Biochemist: The target is a cyanobacterial ParD family antitoxin from a type II toxin-antitoxin system: MNITLKPEQEKIVQTLLASGKFKNVDEVIQAALHLLEEDDREYQQWMIETRAKVEEGIASLERGEGIDGETFVNQLLTKFKQAREAQQ

The starting design is a minibinder of 93 residues: SPLSREERRERLLDFLEELAKAAAEFRSPPLAEEIEELIAFAAQGEGAERVAERRGRALVEVLKELAEERPDDEQLQELAEEFEAALRRYEAQ

Predicted complex (target, then binder):
């Protein structure tokens, strides 16, 4: 398979080569593909773990083990405000 | 002109907060805690915001799938519908 980079893609590659971290374009492409594979693997693992947490949360509610909603919502609102302020 | 980074961040946080509030009203501590972790993660920077957005969207799909598997669970149906509505509001922005 052969590909032709668009001008903006070539600029990104040339910037990466100028950094001195890569010997050639093939190394840049290989590193990028490796990062994409790692990201996908991490996402798939997170999905598996998160689905299990959602299912357990549903099962817990079916057993009547929910928490006080008013208190929990108030705690959430405080955390949301703190997160927005930390990024300013 | 396109949205600023700060504007995109606020829209993402609004979306995730809607999911967390719906989960809390559903009284599901593990789900609400997972979403709180996404909100805190999104606060770490632009790369984290993109990951948190992808994962927030994935939560909507997970709830949709679980709701389809359990059609008689009215509480789960309502939660899934609230998650989908939050996503629609996020995408309409």
């Amino acid at each position: 398979m052969n590909i032709t980079l668009k001008p903006e893609q070539e600029k990104i590659v040339q910037t990466l080569l100028a950094s001195g971290k890569f010997k050639n374009v093939d190394e840049v492409i290989q590193a990028a593909l490796h990062l994409l594979e790692e990201d996908d693997r991490e996402y798939q693992q997170w999905m598996i773990e998160t689905r299990a947490k959602v299912e357990e949360g549903i099962a817990s509610l079916e057993r009547g083990e929910g928490i006080d909603g008013e208190t929990f919502v108030n705690q959430l609102l405080t955390k949301f405000k703190q997160a927005r302020e930390a990024q300013q | 002109s396109p949205l600023s980074r700060e504007e995109r961040r606020e829209r993402l946080l609004d979306f995730l907060e809607e999911l967390a509030k719906a989960a809390a009203e559903f009284r599901s501590p593990p789900l609400a805690e997972e979403i709180e972790e996404l909100i805190a993660f999104a606060a770490q920077g632009e790369g984290a915001e993109r990951v948190a957005e992808r994962r927030g969207r994935a939560l909507v799909e997970v709830l949709k799938e679980l709701a389809e598997e359990r059609p008689d669970d009215e509480q789960l149906q309502e939660l899934a519908e609230e998650f989908e509505a939050a996503l629609r509001r996020y995408e309409a922005q």

How does it sit on the target?

Structural biologist: Its first three helices form most of the interface. Helix 3 lies along the target helix bearing Y43, W46, M47 and V54. Helices 1 and 2 meet the target's I67 loop and the following helix, including F72, L76 and F80, with salt bridges around the edges. All the structures are computed, and each outcome comes from comparing predicted interfaces, so nothing here is measured.

Biochemist: What happens with P to A at position 29, P to I at 30 and Q to S at 75?

Structural biologist: Predicted binding is improved, and this variant becomes the parent, the design that further changes build on. At the start of helix 2, A29 keeps proline's contact with target I67, while I30 reaches beyond target G57 to K53 and E56. Position 75 has no lasting contact either way. Wider coverage or a less constrained backbone could help, but this variant cannot separate the changes.

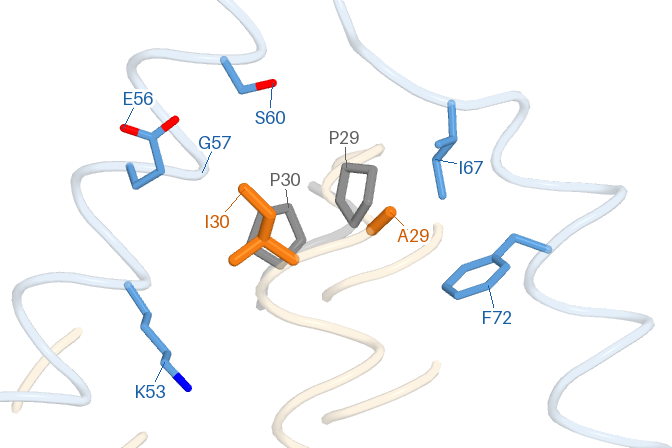
P to I at 30 and P to A at 29 near target K53, E56, G57 and I67, with old side chains gray, new ones orange and target residues blue. Each close-up shows one of several predicted models, with close polar atoms joined by dashes; a bond that most other predictions lack is treated as absent in the text.

Biochemist: And A to E at position 29, with R to S at 55?

Structural biologist: Predicted affinity decreases, so the parent stays. E29 still touches target I67, and S55 in helix 3 still touches target W46. A charge beside isoleucine may be unfavorable, or serine may cover the tryptophan less well than the long arginine does.

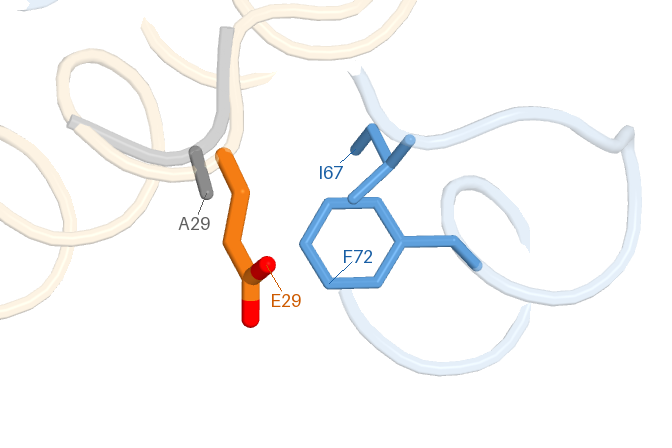
A to E at 29, beside target I67 and F72.

Biochemist: What about F to Y at position 26 and A to L at 32?

Structural biologist: This is expected to be a stronger binder, and both changes are kept. In helix 2, alanine meets only target F72, whereas leucine spans I67 and F72. Y26, in helix 1, holds on to target L61 but loses I58. Better filling of the hydrophobic space at 32 is a plausible reason, although the tyrosine may contribute.

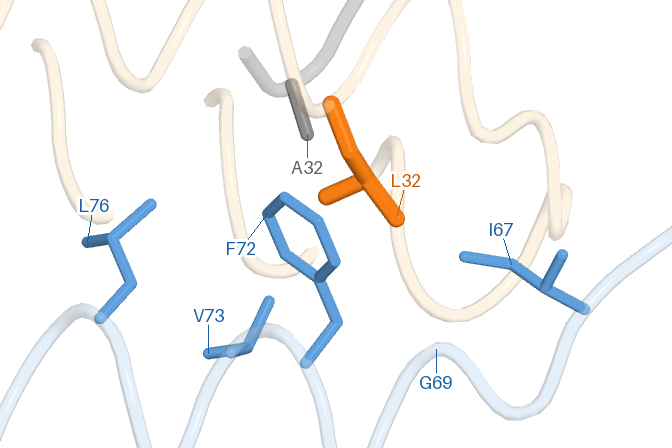
A to L at 32, among target I67, F72, V73 and L76.

Biochemist: Suppose we take D to Q at position 14, A to S at 43 and L to V at 63.

Structural biologist: Predicted binding is essentially unchanged, and the parent stands. The binder gives up the salt bridge from 14 to target R84 and the backbone hydrogen bond from 43 to target Q87, while the shorter V63 only grazes target V54. These contacts appear dispensable here.

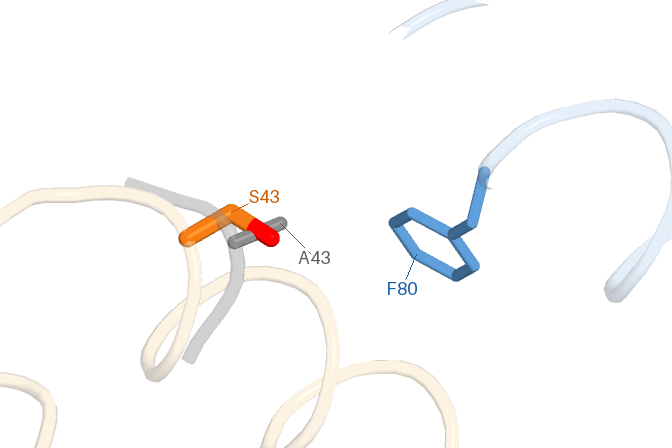
A to S at 43, with target F80.

Biochemist: How do L to A at position 32 and R to Y at 70 fare?

Structural biologist: Predicted binding is sharply reduced, so neither is kept. A32 retains target F72 but no longer reaches I67. In the binder's loop, R70 rests against target I58, which tyrosine hardly reaches. The result fits the idea that leucine fills an important space at 32, though the loss at 70 could also matter.

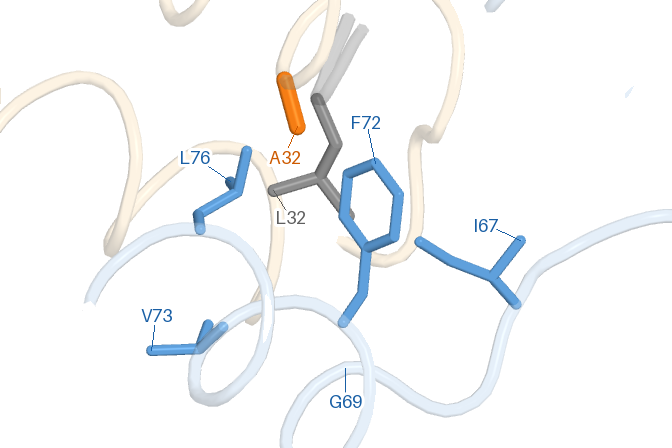
L to A at 32, facing target I67, F72, V73 and L76.

Biochemist: What does Y to W at position 26 do alone?

Structural biologist: Predicted affinity increases, and W26 joins the parent. Tyrosine contacts only target L61, while tryptophan covers both I58 and L61. Its larger ring system probably suits this hydrophobic patch by burying more of it. Because this is a single change, the gain belongs to it, including any adjustments it causes elsewhere.

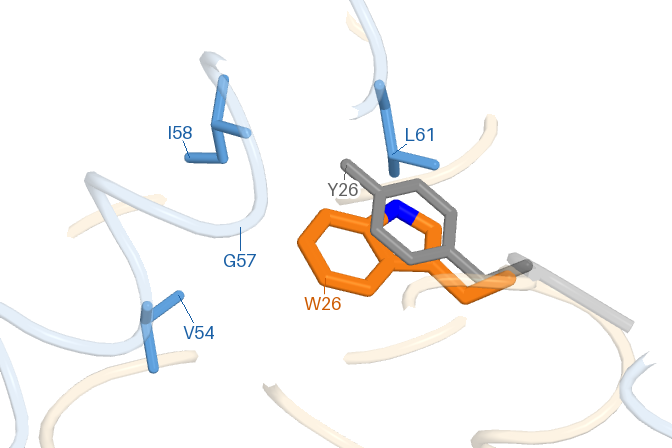
Y to W at 26, beside target V54, G57, I58 and L61.

Biochemist: And E to W at position 17, together with A to G at 24?

Structural biologist: Predicted affinity stays about level, so the changes are left behind. W17 trades the salt bridge to target R84 for broader hydrophobic contact, adding target L76 and F80 to L77. Further along helix 1, glycine loses most of alanine's contact with target G69 and V73. Gains and losses may cancel, or neither change may matter much.

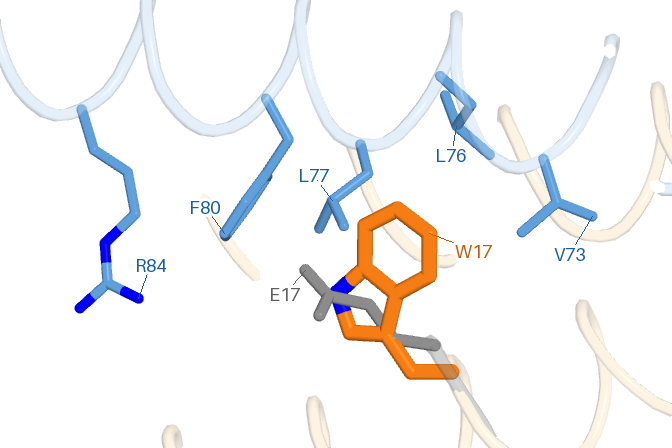
E to W at 17, near target L76, L77, F80 and R84.

Biochemist: What comes of R to M at position 54?

Structural biologist: The variant is expected to be a stronger binder and becomes the parent. Arginine in helix 3 forms a salt bridge and a hydrogen bond with target D39 and lies against Y43 and W46. Methionine drops D39, keeps both aromatic contacts and adds target E42. A flexible, nonpolar side chain may suit those rings better. Binder R50 also gains a salt bridge to target E42, which may compensate for the lost pairing.

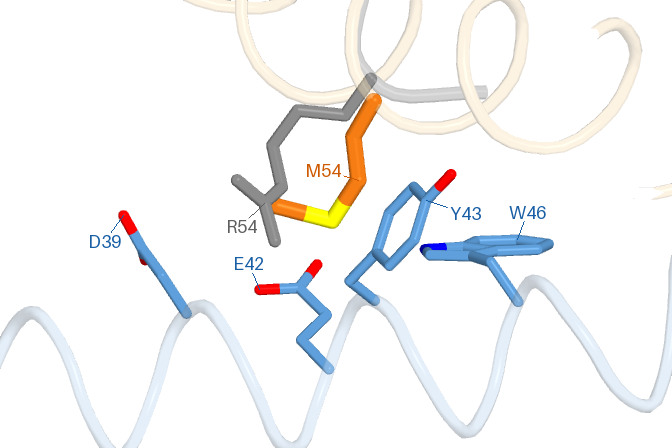
R to M at 54, with target D39, E42, Y43 and W46.

Biochemist: How about A to R at position 24, V to Y at 51 and L to F at 76?

Structural biologist: Predicted binding is reduced, and the parent is retained. R24 keeps target V73 but exchanges G69 for E70. Y51 touches target W46 as valine does, and binder F76 makes fuller contact with target I58. The contacts do not readily explain the decline, though all three side chains are larger and might be harder to accommodate.

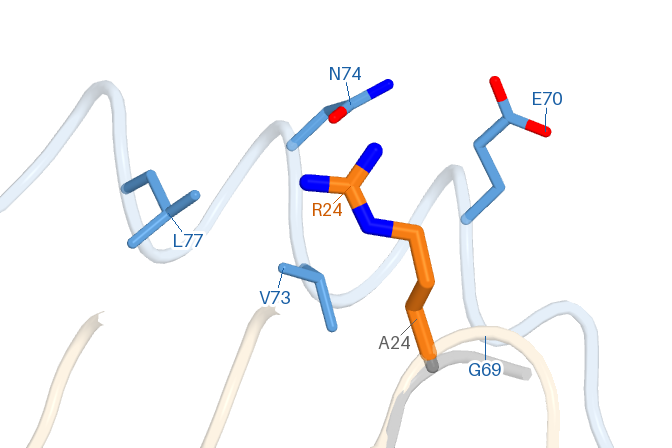
A to R at 24, near target G69, E70, V73 and N74.

Biochemist: What is the effect of E to D at position 36?

Structural biologist: It gives a weaker predicted binder, so E36 stays. Both acids form a salt bridge from helix 2 to target K79 and touch target L76, but only glutamate reaches F72. Binder L32 also loses target I67. With the charge preserved, glutamate's extra methylene seems to matter for the fit.

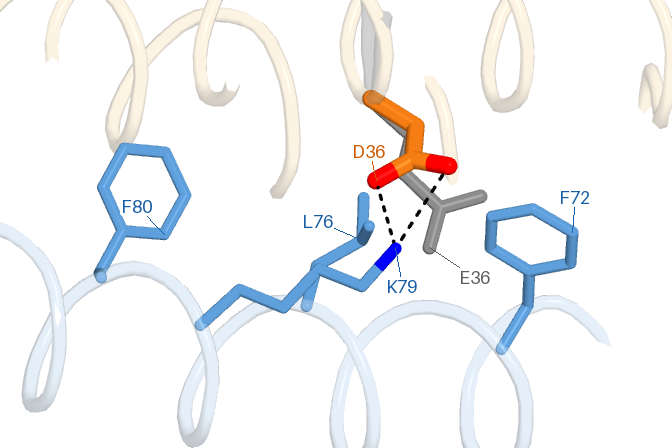
E to D at 36, among target F72, L76, K79 and F80.

Biochemist: Take A to K at position 24, E to P at 36 and I to L at 39.

Structural biologist: Predicted affinity decreases, and none is carried forward. P36 keeps target F72 and L76 but loses the K79 salt bridge, and proline may distort helix 2. K24 leaves target G69 for E70 and a hydrogen bond to N74, while L39 swaps target L76 for K79. Any could be responsible, though both a long residue at 24 and replacement of E36 again accompany a decline.

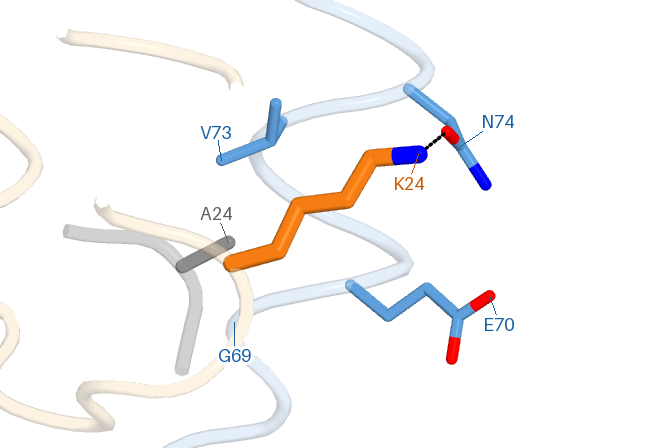
A to K at 24, beside target G69, E70, V73 and N74.

Biochemist: What about I to P at position 30, restoring the original residue?

Structural biologist: There is no appreciable change in predicted binding, and the parent keeps I30. Proline touches target E56 and G57 too, with S60 replacing K53. Isoleucine is therefore not essential in this background. That hints that the earlier gain owed more to A29, although that change is not isolated.

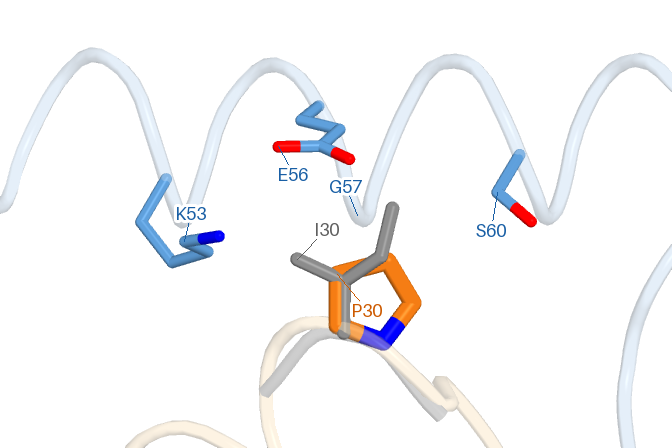
I to P at 30, along target K53, E56, G57 and S60.

Biochemist: And R to T at position 27?

Structural biologist: Predicted binding is about the same, so R27 remains. Threonine loses arginine's side-chain contacts with target I67, but the hydrogen bond between the two loop backbones survives. That pairing may be what counts here, and it needs no arginine.

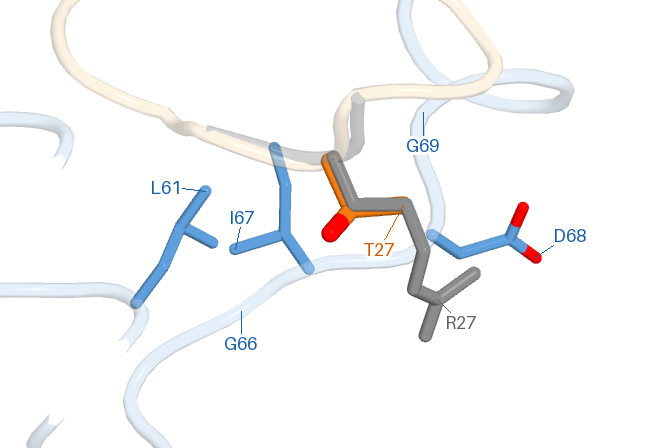
R to T at 27, by target G66, I67 and D68.

Biochemist: What follows from R to D at position 9 and E to Q at 61?

Structural biologist: Expected affinity hardly moves, and neither is adopted. Position 9 loses its hydrogen bond to target Q87. Position 61 loses its hydrogen bond to target Y43 but stays against M47. Such bonds may add little when water can satisfy the same groups.

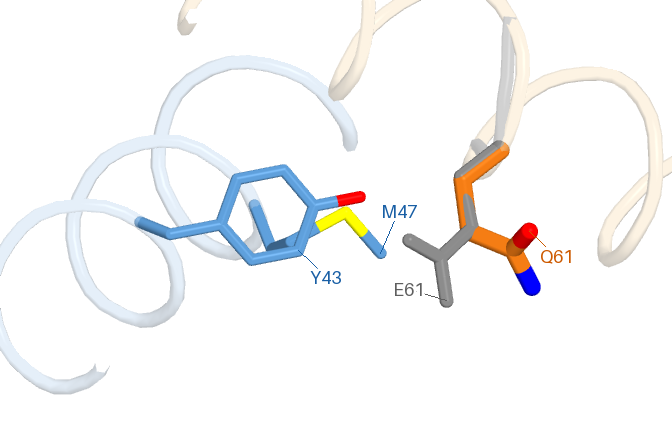
E to Q at 61, with target Y43 and M47.

Biochemist: How does L to F at position 66 compare?

Structural biologist: It leaves predicted binding effectively unchanged, and the parent keeps leucine. Both residues contact target R51, V54 and E55 from helix 3. The ring adds target I58, while binder E69 loses its salt bridge to target R51. These may offset each other, or leucine may already cover enough.

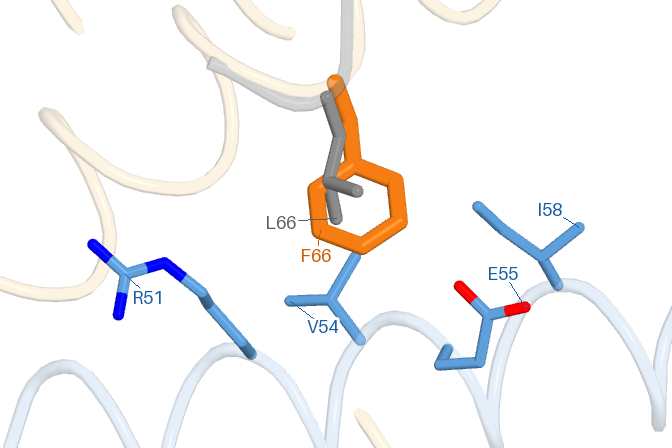
L to F at 66, against target R51, V54, E55 and I58.

Biochemist: And R to F at position 50?

Structural biologist: This is expected to be a weaker binder, so R50 stays. From helix 3, arginine pairs with target D39 and E42. Phenylalanine loses both salt bridges and only brushes target W46, which binder V51 also stops contacting. This acidic patch appears to favor a positive partner.

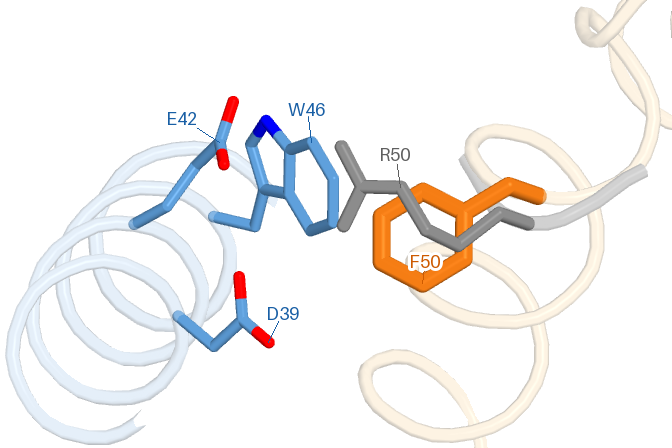
R to F at 50, near target D39, E42 and W46.

Biochemist: What happens with D to K at position 14?

Structural biologist: Predicted affinity is much the same, and the parent stands. Lysine loses the salt bridge to target R84 and finds no stable partner. As with glutamine here, the loss is tolerated, perhaps because binder E10 and E17 can also pair with R84.

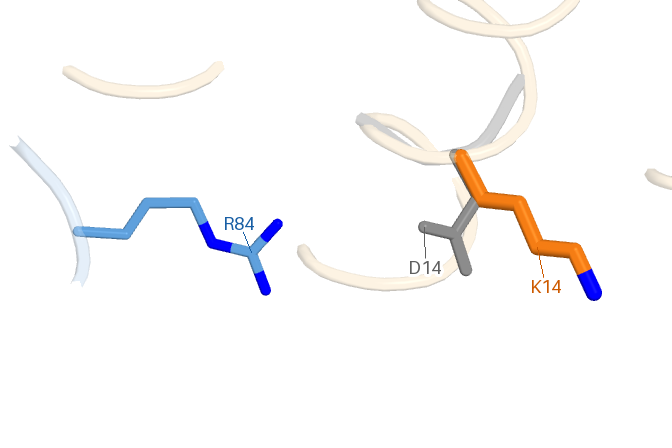
D to K at 14, with target R84.

Biochemist: Which design comes out best overall?

Structural biologist: The one carrying W26, A29, I30, L32, M54 and S75, whose interface is confidently modelled and whose predicted binding is greatly improved over the start: SPLSREERRERLLDFLEELAKAAAEWRSAILLEEIEELIAFAAQGEGAERVAEMRGRALVEVLKELAEERPDDESLQELAEEFEAALRRYEAQ

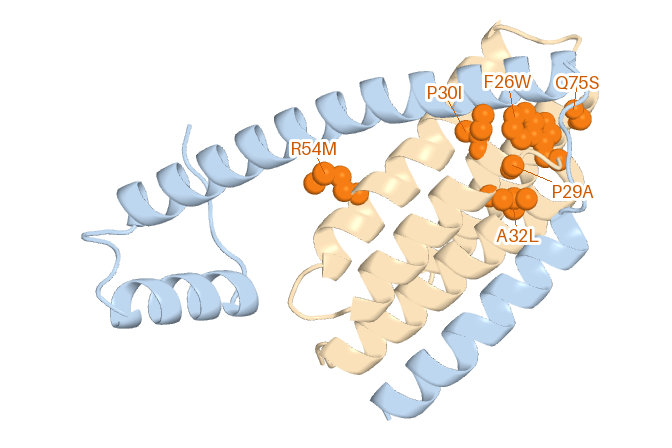
The final complex, with the target pale blue, the binder pale orange and side chains that differ from the start as orange spheres.

Biochemist: So what does this target want from a binder?

Structural biologist: The predictions favor well-fitted nonpolar side chains on its hydrophobic patches: tryptophan at 26 against target I58 and L61, and methionine at 54 against target Y43 and W46. Leucine at 32, between target I67 and F72, also looks valuable, though the evidence comes from paired changes. Among charged residues, they favor arginine at 50 for target D39 and E42, and glutamate at 36, long enough to touch target F72 while pairing with K79.

Binder positions 9, 14, 27, 30, 61 and 66 tolerate the replacements tried, and extra bulk does not guarantee a gain. The predictions argue against shortening E36 or putting phenylalanine at 50. More tentatively, since other changes came along, they disfavor shrinking L32, glutamate at 29, proline at 36 and long positive side chains at 24.